Minibinder design against a bacterial aldo/keto reductase

This site on a bacterial aldo/keto reductase posed a mixed chemical problem: exposed strand edges needed hydrogen-bond partners, while nonpolar side chains lay among polar loops and acidic groups. The starting 74-residue minibinder met it mainly through its second, third and fourth strands. All structures and binding outcomes here were computed, not measured.

Target sequence: MKFTTLNNGVQMPILGFGVYQMQDLKECQEAVLGALQTGYRLIDTAAAYENETAVGAAIQQSGIARDELFITTKLWVQDAGYEKARSAFLRALDRLKLDYLDLYLIHQPYSDVHGAWRAMEELYDEGLIKAIGVSNFAPDD

Starting binder sequence: SNFSFVDDDDDDYIFLVYVVVVRGKDEDGDEFPFQYFVVVSVYSKKTGSSVNGVFPMDNLEEALEFAQALERLR

A model of the two together, with the target as the first chain:
């Protein structure tokens, strides 16, 4: 497995498996489990995909140690904002059945990005997120 | 690159290219360079899943130029 190293020492796999359009939860769980069995260790989901529960079930079913996995999810634009972002993060952890995230991203850089970012910095300082970021600058191609 | 996903039946695939900006902490202090990545996502229309590749970049301008170059290949 090849990695890129973040400046805080976190190792992020350069290959990942995404579940963007997998709305059928049983199919999503089976696909994620299959990807993990194939050797993928980065799984990319988002609150907006509405399949975090299936991803979490696949992770548990895999039996892979948590520290061998890199789990990414994303904050939905309607949950942006200082107070909303913390609550949304905790709900994401609950759906995934995880104690922390490797990477948490603001899904799109709209709405109250500054408030969301402050909340995510606090969660990072608490050790609940190993890296934070902003995704989807693609619209300004 | 134009490698493996240039197959004969690529009508079933969508390529998404986007930039991710990530923040880490410097071990020695609060000064905190952002890190930039281009993500190439090869998404299957049939399954709804994707394989993602992550390409580190030196700065936002380089990331955006690289992403735009990849978009022109679609």
């Amino acid at each position: 497995m090849k990695f890129t190293t973040l400046n805080n020492g976190v190792q992020m796999p350069i290959l990942g498996f995404g579940v963007y359009q997998m709305q059928d939860l049983k199919e999503c769980q089976e696909a994620v489990l299959g990807a993990l069995q194939t050797g993928y260790r980065l799984i990319d989901t988002a609150a907006a995909y509405e399949n975090e529960t299936a991803v979490g079930a696949a992770i548990q079913q895999s039996g892979i140690a948590r520290d061998e996995l890199f789990i990414t999810t994303k904050l939905w634009v309607q949950d942006a904002g200082y107070e909303k972002a913390r609550s949304a993060f905790l709900r994401a952890l609950d759906r995934l059945k995880l104690d922390y995230l490797d990477l948490y991203l603001i899904h799109q850089p709209y709405s109250d990005v500054h408030g969301a970012w402050r909340a995510m910095e606090e969660l990072y300082d608490e050790g609940l997120i190993k890296a934070i970021g902003v995704s989807n600058f693609a619209p300004d191609d | 690159s134009n490698f493996s996903f240039v197959d004969d039946d690529d009508d079933d695939y969508i390529f998404l290219v986007y930039v991710v900006v990530v923040r880490g902490k410097d071990e020695d202090g609060d000064e905190f360079p952002f890190q930039y990545f281009v993500v190439v996502s090869v998404y299957s229309k049939k399954t709804g899943s994707s394989v993602n590749g992550v390409f580190p970049m030196d700065n936002l301008e380089e990331a955006l130029e690289f992403a735009q170059a990849l978009e022109r290949l679609r």

Each candidate was made from the template, the best binder so far, and ranked against it for predicted binding. Residues belong to the binder unless labelled as the target's.

Tyr18→His with Asn52→Arg ranked lower. His18 still met target Asn136 but no longer Ala138. Arg52 kept the backbone bond to target Gly16, while the hydrogen bond to target Asp44 gave way to simple contact with that residue and Leu42. Either mutation could have been responsible.

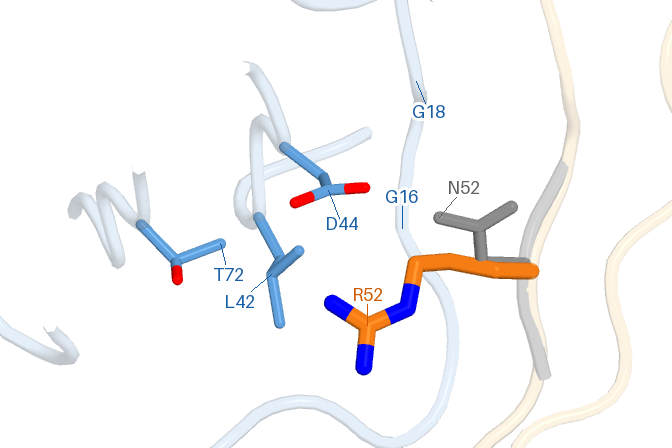
Asn52→Arg near target Gly16, Leu42 and Asp44, with the old side chain gray, the new one orange and target residues blue. Here and below, any dashes link polar atoms that lie close in one sampled model; the text counts only contacts that most of the models share.

Leu16→Lys, Val22→Ile and Phe34→Trp together ranked far higher and became the template. Val22 had reached only target Leu103, whereas the longer Ile22 also reached target Leu6 and Met12. Trp34 lay against target Trp117, as phenylalanine had, and Lys16 just grazed target Tyr20. Fuller nonpolar packing was a plausible cause, though no mutation was tested alone.

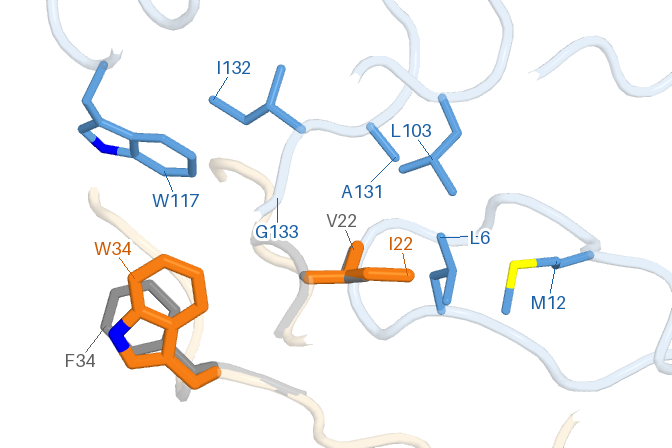
Val22→Ile and Phe34→Trp with target Leu6, Met12, Leu103 and Trp117.

The candidate carrying Val20→Thr and Phe37→Val ranked far lower. Thr20 placed a hydroxyl beside target Leu105 and lost touch with Ser135. Val37 fell short of target Leu6 and Met12, which the phenyl ring had covered, and Ile22 also lost target Met12. Both mutations probably thinned the hydrophobic interface.

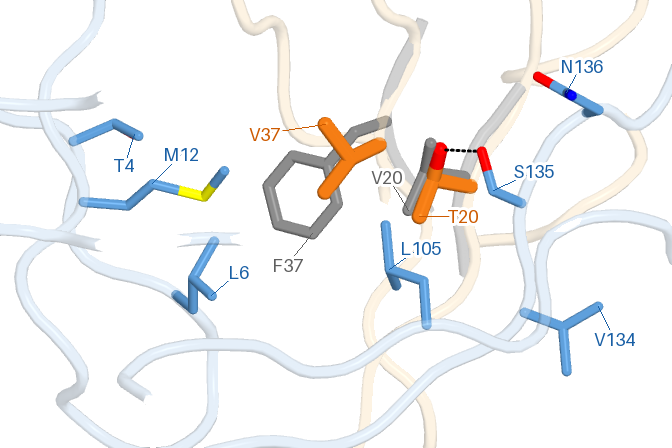
Val20→Thr and Phe37→Val among target Leu6, Met12, Leu105 and Ser135.

Tyr43→Phe left the ranking about level, and the template stood. Either ring rested against target Tyr20, suggesting that the binder's hydroxyl added little.

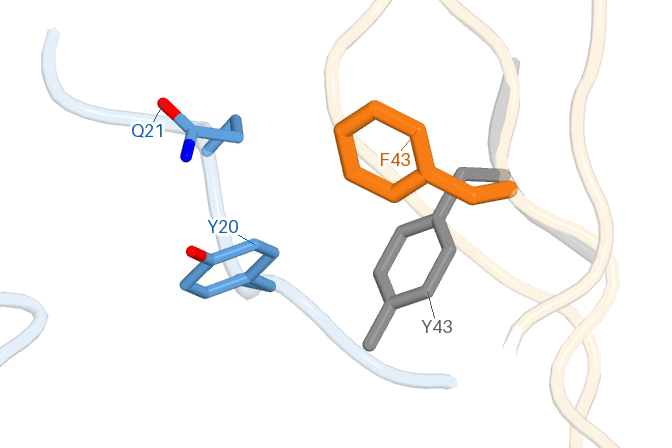
Tyr43→Phe beside target Tyr20 and Gln21.

Arg23→Trp plus Phe32→Tyr also ranked about the same and was not kept. Trp23 preserved the backbone bond to target Ile132 and spread across target Trp117, Glu121 and Tyr124. Tyr32 retained target Asn7 but lost Asn8. The broader contact at position 23 brought no net gain in this pairing.

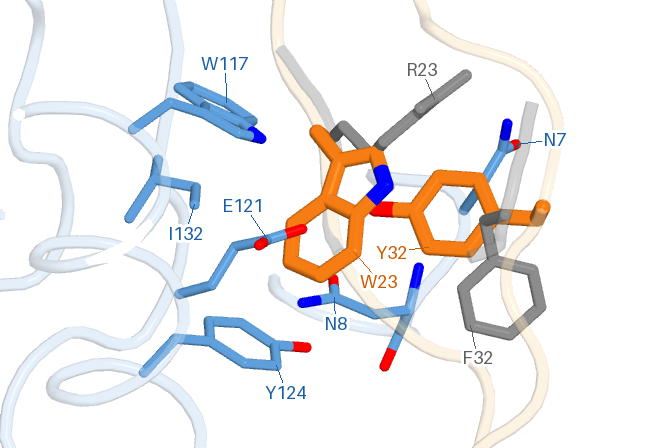
Arg23→Trp and Phe32→Tyr with target Asn7, Asn8, Trp117, Glu121 and Tyr124.

With Ser49→Trp and Ser50→Gln, the design ranked lower. Trp49 stayed on target Phe17 but exchanged Met22 for Gly34 and Ala35. Gln50 kept its backbone bond to target Gly18 and added a hydrogen bond to the target Tyr20 backbone. However, Tyr43 left target Tyr20 and Gly48 lost its bond to target Gln21, so the added bulk may have displaced neighbouring contacts.

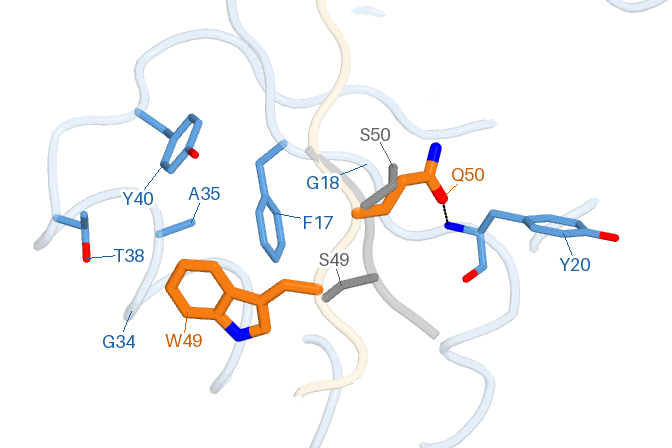
Ser49→Trp and Ser50→Gln near target Phe17, Gly18, Tyr20, Gly34 and Ala35.

Arg23→Met, Pro56→Asp and Leu64→Ala ranked lower as a set. Met23 added contact with target Trp117, Asp56 hydrogen-bonded to target Thr4, and Ala64 gave up faint contacts with target Phe137 and Pro139. Meanwhile Ile22 withdrew from target Leu6 and Met12, and Lys25 lost its backbone bond to target Tyr124. These indirect losses may have outweighed the gains.

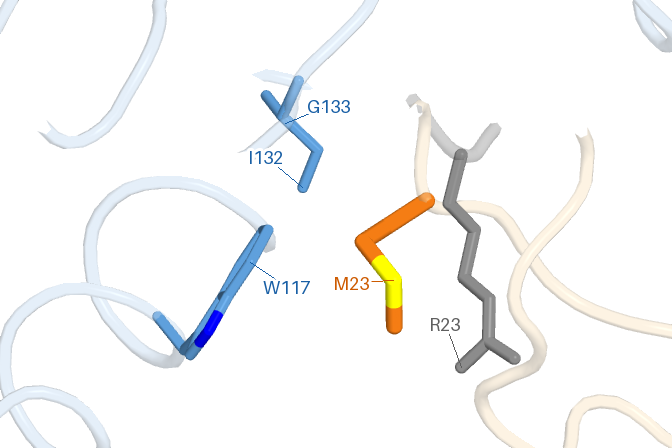
Arg23→Met beside target Trp117, Ile132 and Gly133.

On its own, Pro33→Asn ranked lower. The backbone bond to target Asn7 survived, but neighbouring Phe32 came away from target Asn7 and Asn8. Proline restricts backbone motion, so it may have helped shape this loop.

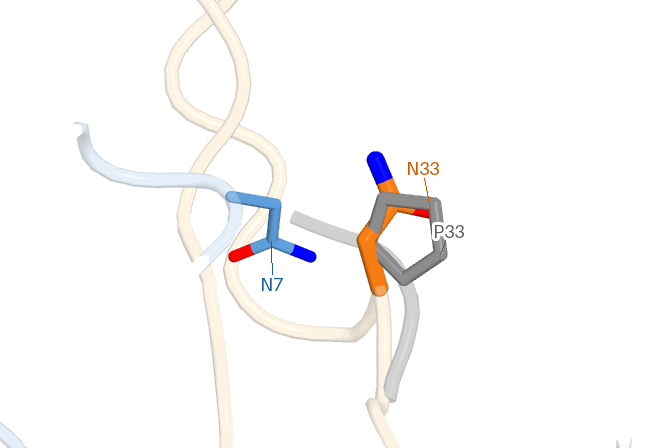
Pro33→Asn next to target Asn7.

Combining Gln35→Glu, Ala67→Thr and Glu71→Met gave a far lower rank. The binder adopted a different pose. Gln35 had touched target Leu6 and donated a hydrogen bond to the target Asn7 backbone, which a charged glutamate side chain cannot do; Glu35 bonded to that asparagine differently and lost the leucine. Thr67 lost target Pro139, while Met71 removed a charge near target Asp140 and met Phe137. The shift obscured each mutation's share.

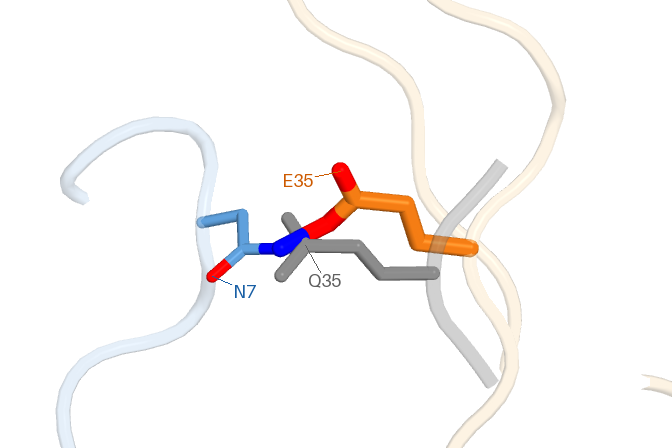
Gln35→Glu near target Asn7, with the old binder laid onto the new pose.

Arg23→Glu with Leu64→Ala made little difference to the rank and was dropped. Glu23 held the backbone bond to target Ile132 and touched target Trp117, though its charge sat near target Glu121. Ala64 again made no lasting contact. Tolerance of a charge reversal suggested that position 23 contributed mainly through its backbone.

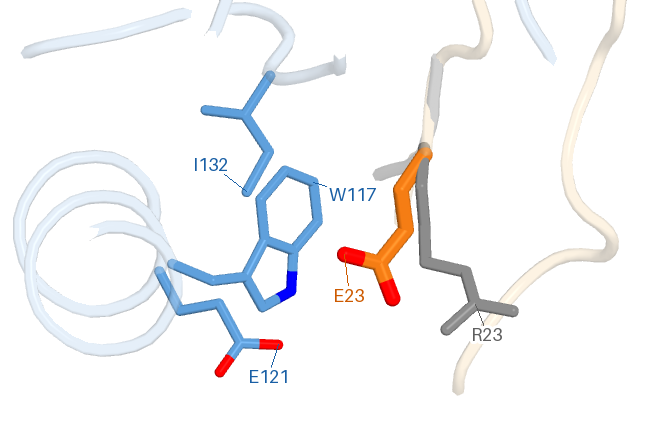
Arg23→Glu with target Trp117, Glu121 and Ile132.

Ile22→Ala paired with Ser49→Ile ranked far lower. No reliable binding arrangement emerged, so the new contacts could not be read. Alanine removed most of the side chain that had bridged target Leu6, Met12 and Leu103, and isoleucine added bulk where serine had met target Phe17 and Met22. A cavity, crowding or both may have been to blame.

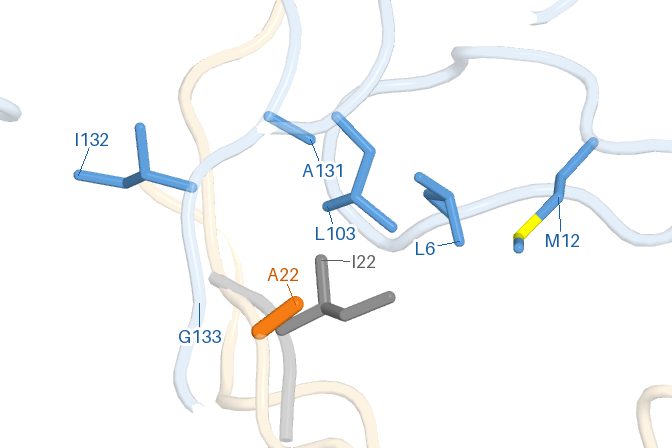
Ile22→Ala with target Leu6, Met12 and Leu103.

The single mutation Val17→Phe ranked higher and was carried forward. Valine had only brushed target Ala138 and Pro139, and phenylalanine only brushed the latter, so direct contacts did not explain the gain.

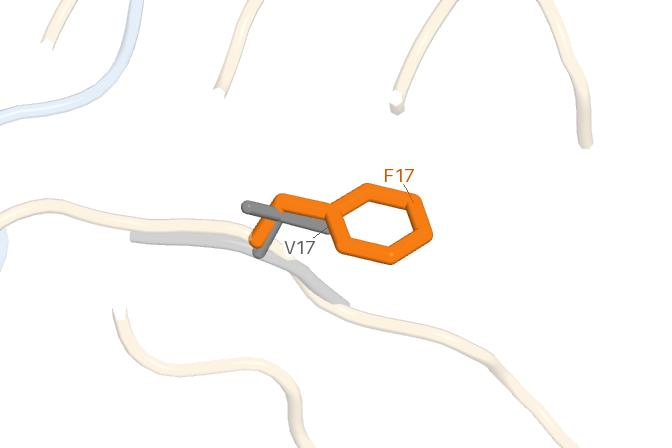
Val17→Phe, with no target residue close enough to be drawn.

Gly24→Val and Val54→Thr ranked higher together, giving a new template. Glycine had made only glancing contact, but Val24 settled among target Asn7, Asn8, Tyr124 and Ala131. Thr54 kept the backbone bond to target Ile14, while Phe55 took over packing against that residue. Filling the space at position 24 seemed the likelier contribution, although the two mutations were not separated.

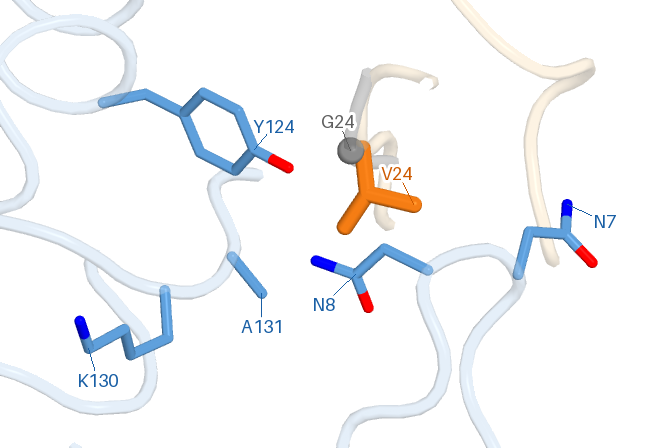
Gly24→Val among target Asn7, Asn8, Tyr124 and Ala131.

For Glu27→Ile, Pro33→Val and Asn52→Phe, the rank was essentially unchanged, as was the template. Ile27, at a previously unengaged position, bonded to the target Asn7 backbone and touched Asn8. Val33 replaced its backbone bond to target Asn7 with packing, and Phe52 lay against target Gly16, Phe17, Leu42 and Asp44. Arg23 gained a salt bridge to target Glu121, but Trp34 left target Trp117 and Phe32 left target Asn7. Gains and losses may have cancelled.

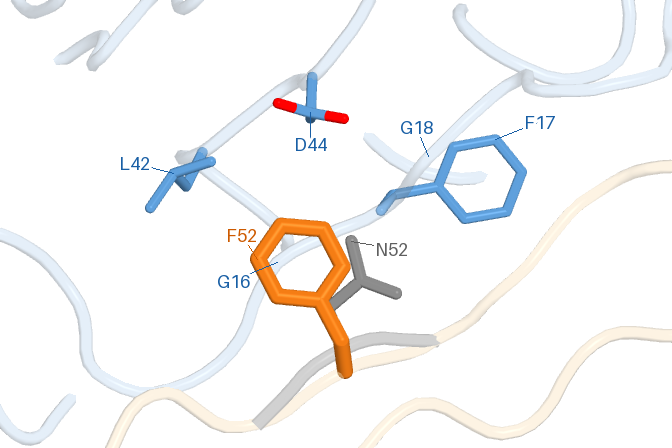
Asn52→Phe near target Gly16, Phe17, Leu42 and Asp44.

Asn52→Phe alone ranked level with the template and was not retained. The backbone bond to target Gly16 remained, and ring packing replaced the hydrogen bond to target Asp44. That bond therefore appeared dispensable, as did the Gly48 bond to target Gln21, which was also lost.

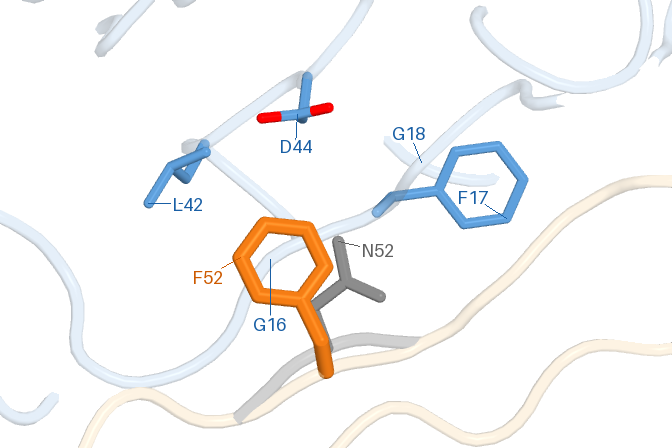
Asn52→Phe beside target Gly16, Gly18, Leu42 and Asp44.

Val21→Pro with Phe32→Trp ranked far lower. Pro21 kept a backbone bond to target Val134 and added contact with target Phe137, but proline has no amide hydrogen and suits strands poorly. Consistent with a distorted strand, Val19 lost its backbone bond to target Asn136 and Val20 left target Ser135. Trp32 moved from target Asn7 to Glu121, Tyr124 and Ile132, and may also have contributed.

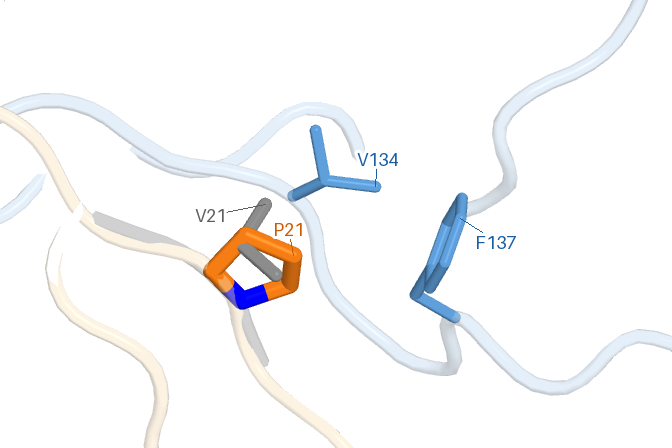
Val21→Pro with target Val134 and Phe137.

Asp58→Asn ranked about the same and was not adopted. Neither side chain engaged the target consistently, which probably made the charge unimportant.

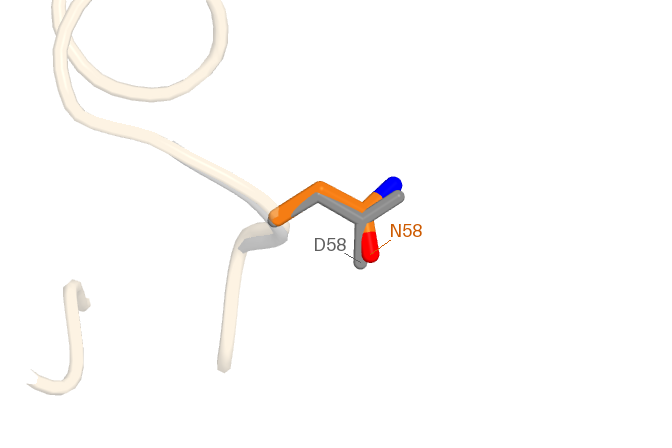
Asp58→Asn, with no target residue near enough to be drawn.

The best design carried Leu16→Lys, Val17→Phe, Val22→Ile, Gly24→Val, Phe34→Trp and Val54→Thr. It ranked far higher than the start, and its interface was predicted with confidence.

Final binder sequence: SNFSFVDDDDDDYIFKFYVVVIRVKDEDGDEFPWQYFVVVSVYSKKTGSSVNGTFPMDNLEEALEFAQALERLR

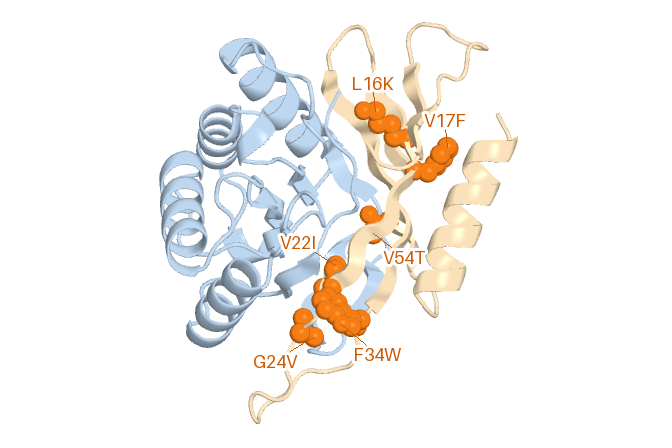
The final complex, with the target pale blue, the binder pale orange and side chains that differ from the start as orange spheres.

Overall, the predictions favored backbone pairing on two fronts: binder positions 19, 21 and 23 with target Asn136, Val134 and Ile132, and positions 50, 52 and 54 with target Gly18, Gly16 and Ile14. They favored Ile22 and Phe37 over the target's Leu6 and Met12 patch, Val20 against target Leu105, Val24 near target Tyr124, and an aromatic at 34 against target Trp117. Phe17 and Pro33 were preferred in single comparisons, while positions 23, 43, 52 and 58 accepted some variation. The changes to avoid, judged mostly from combined mutations, were shrinking 22 or 37, making 20 polar, enlarging 49 and 50, putting an acid at 35 and placing proline at 21.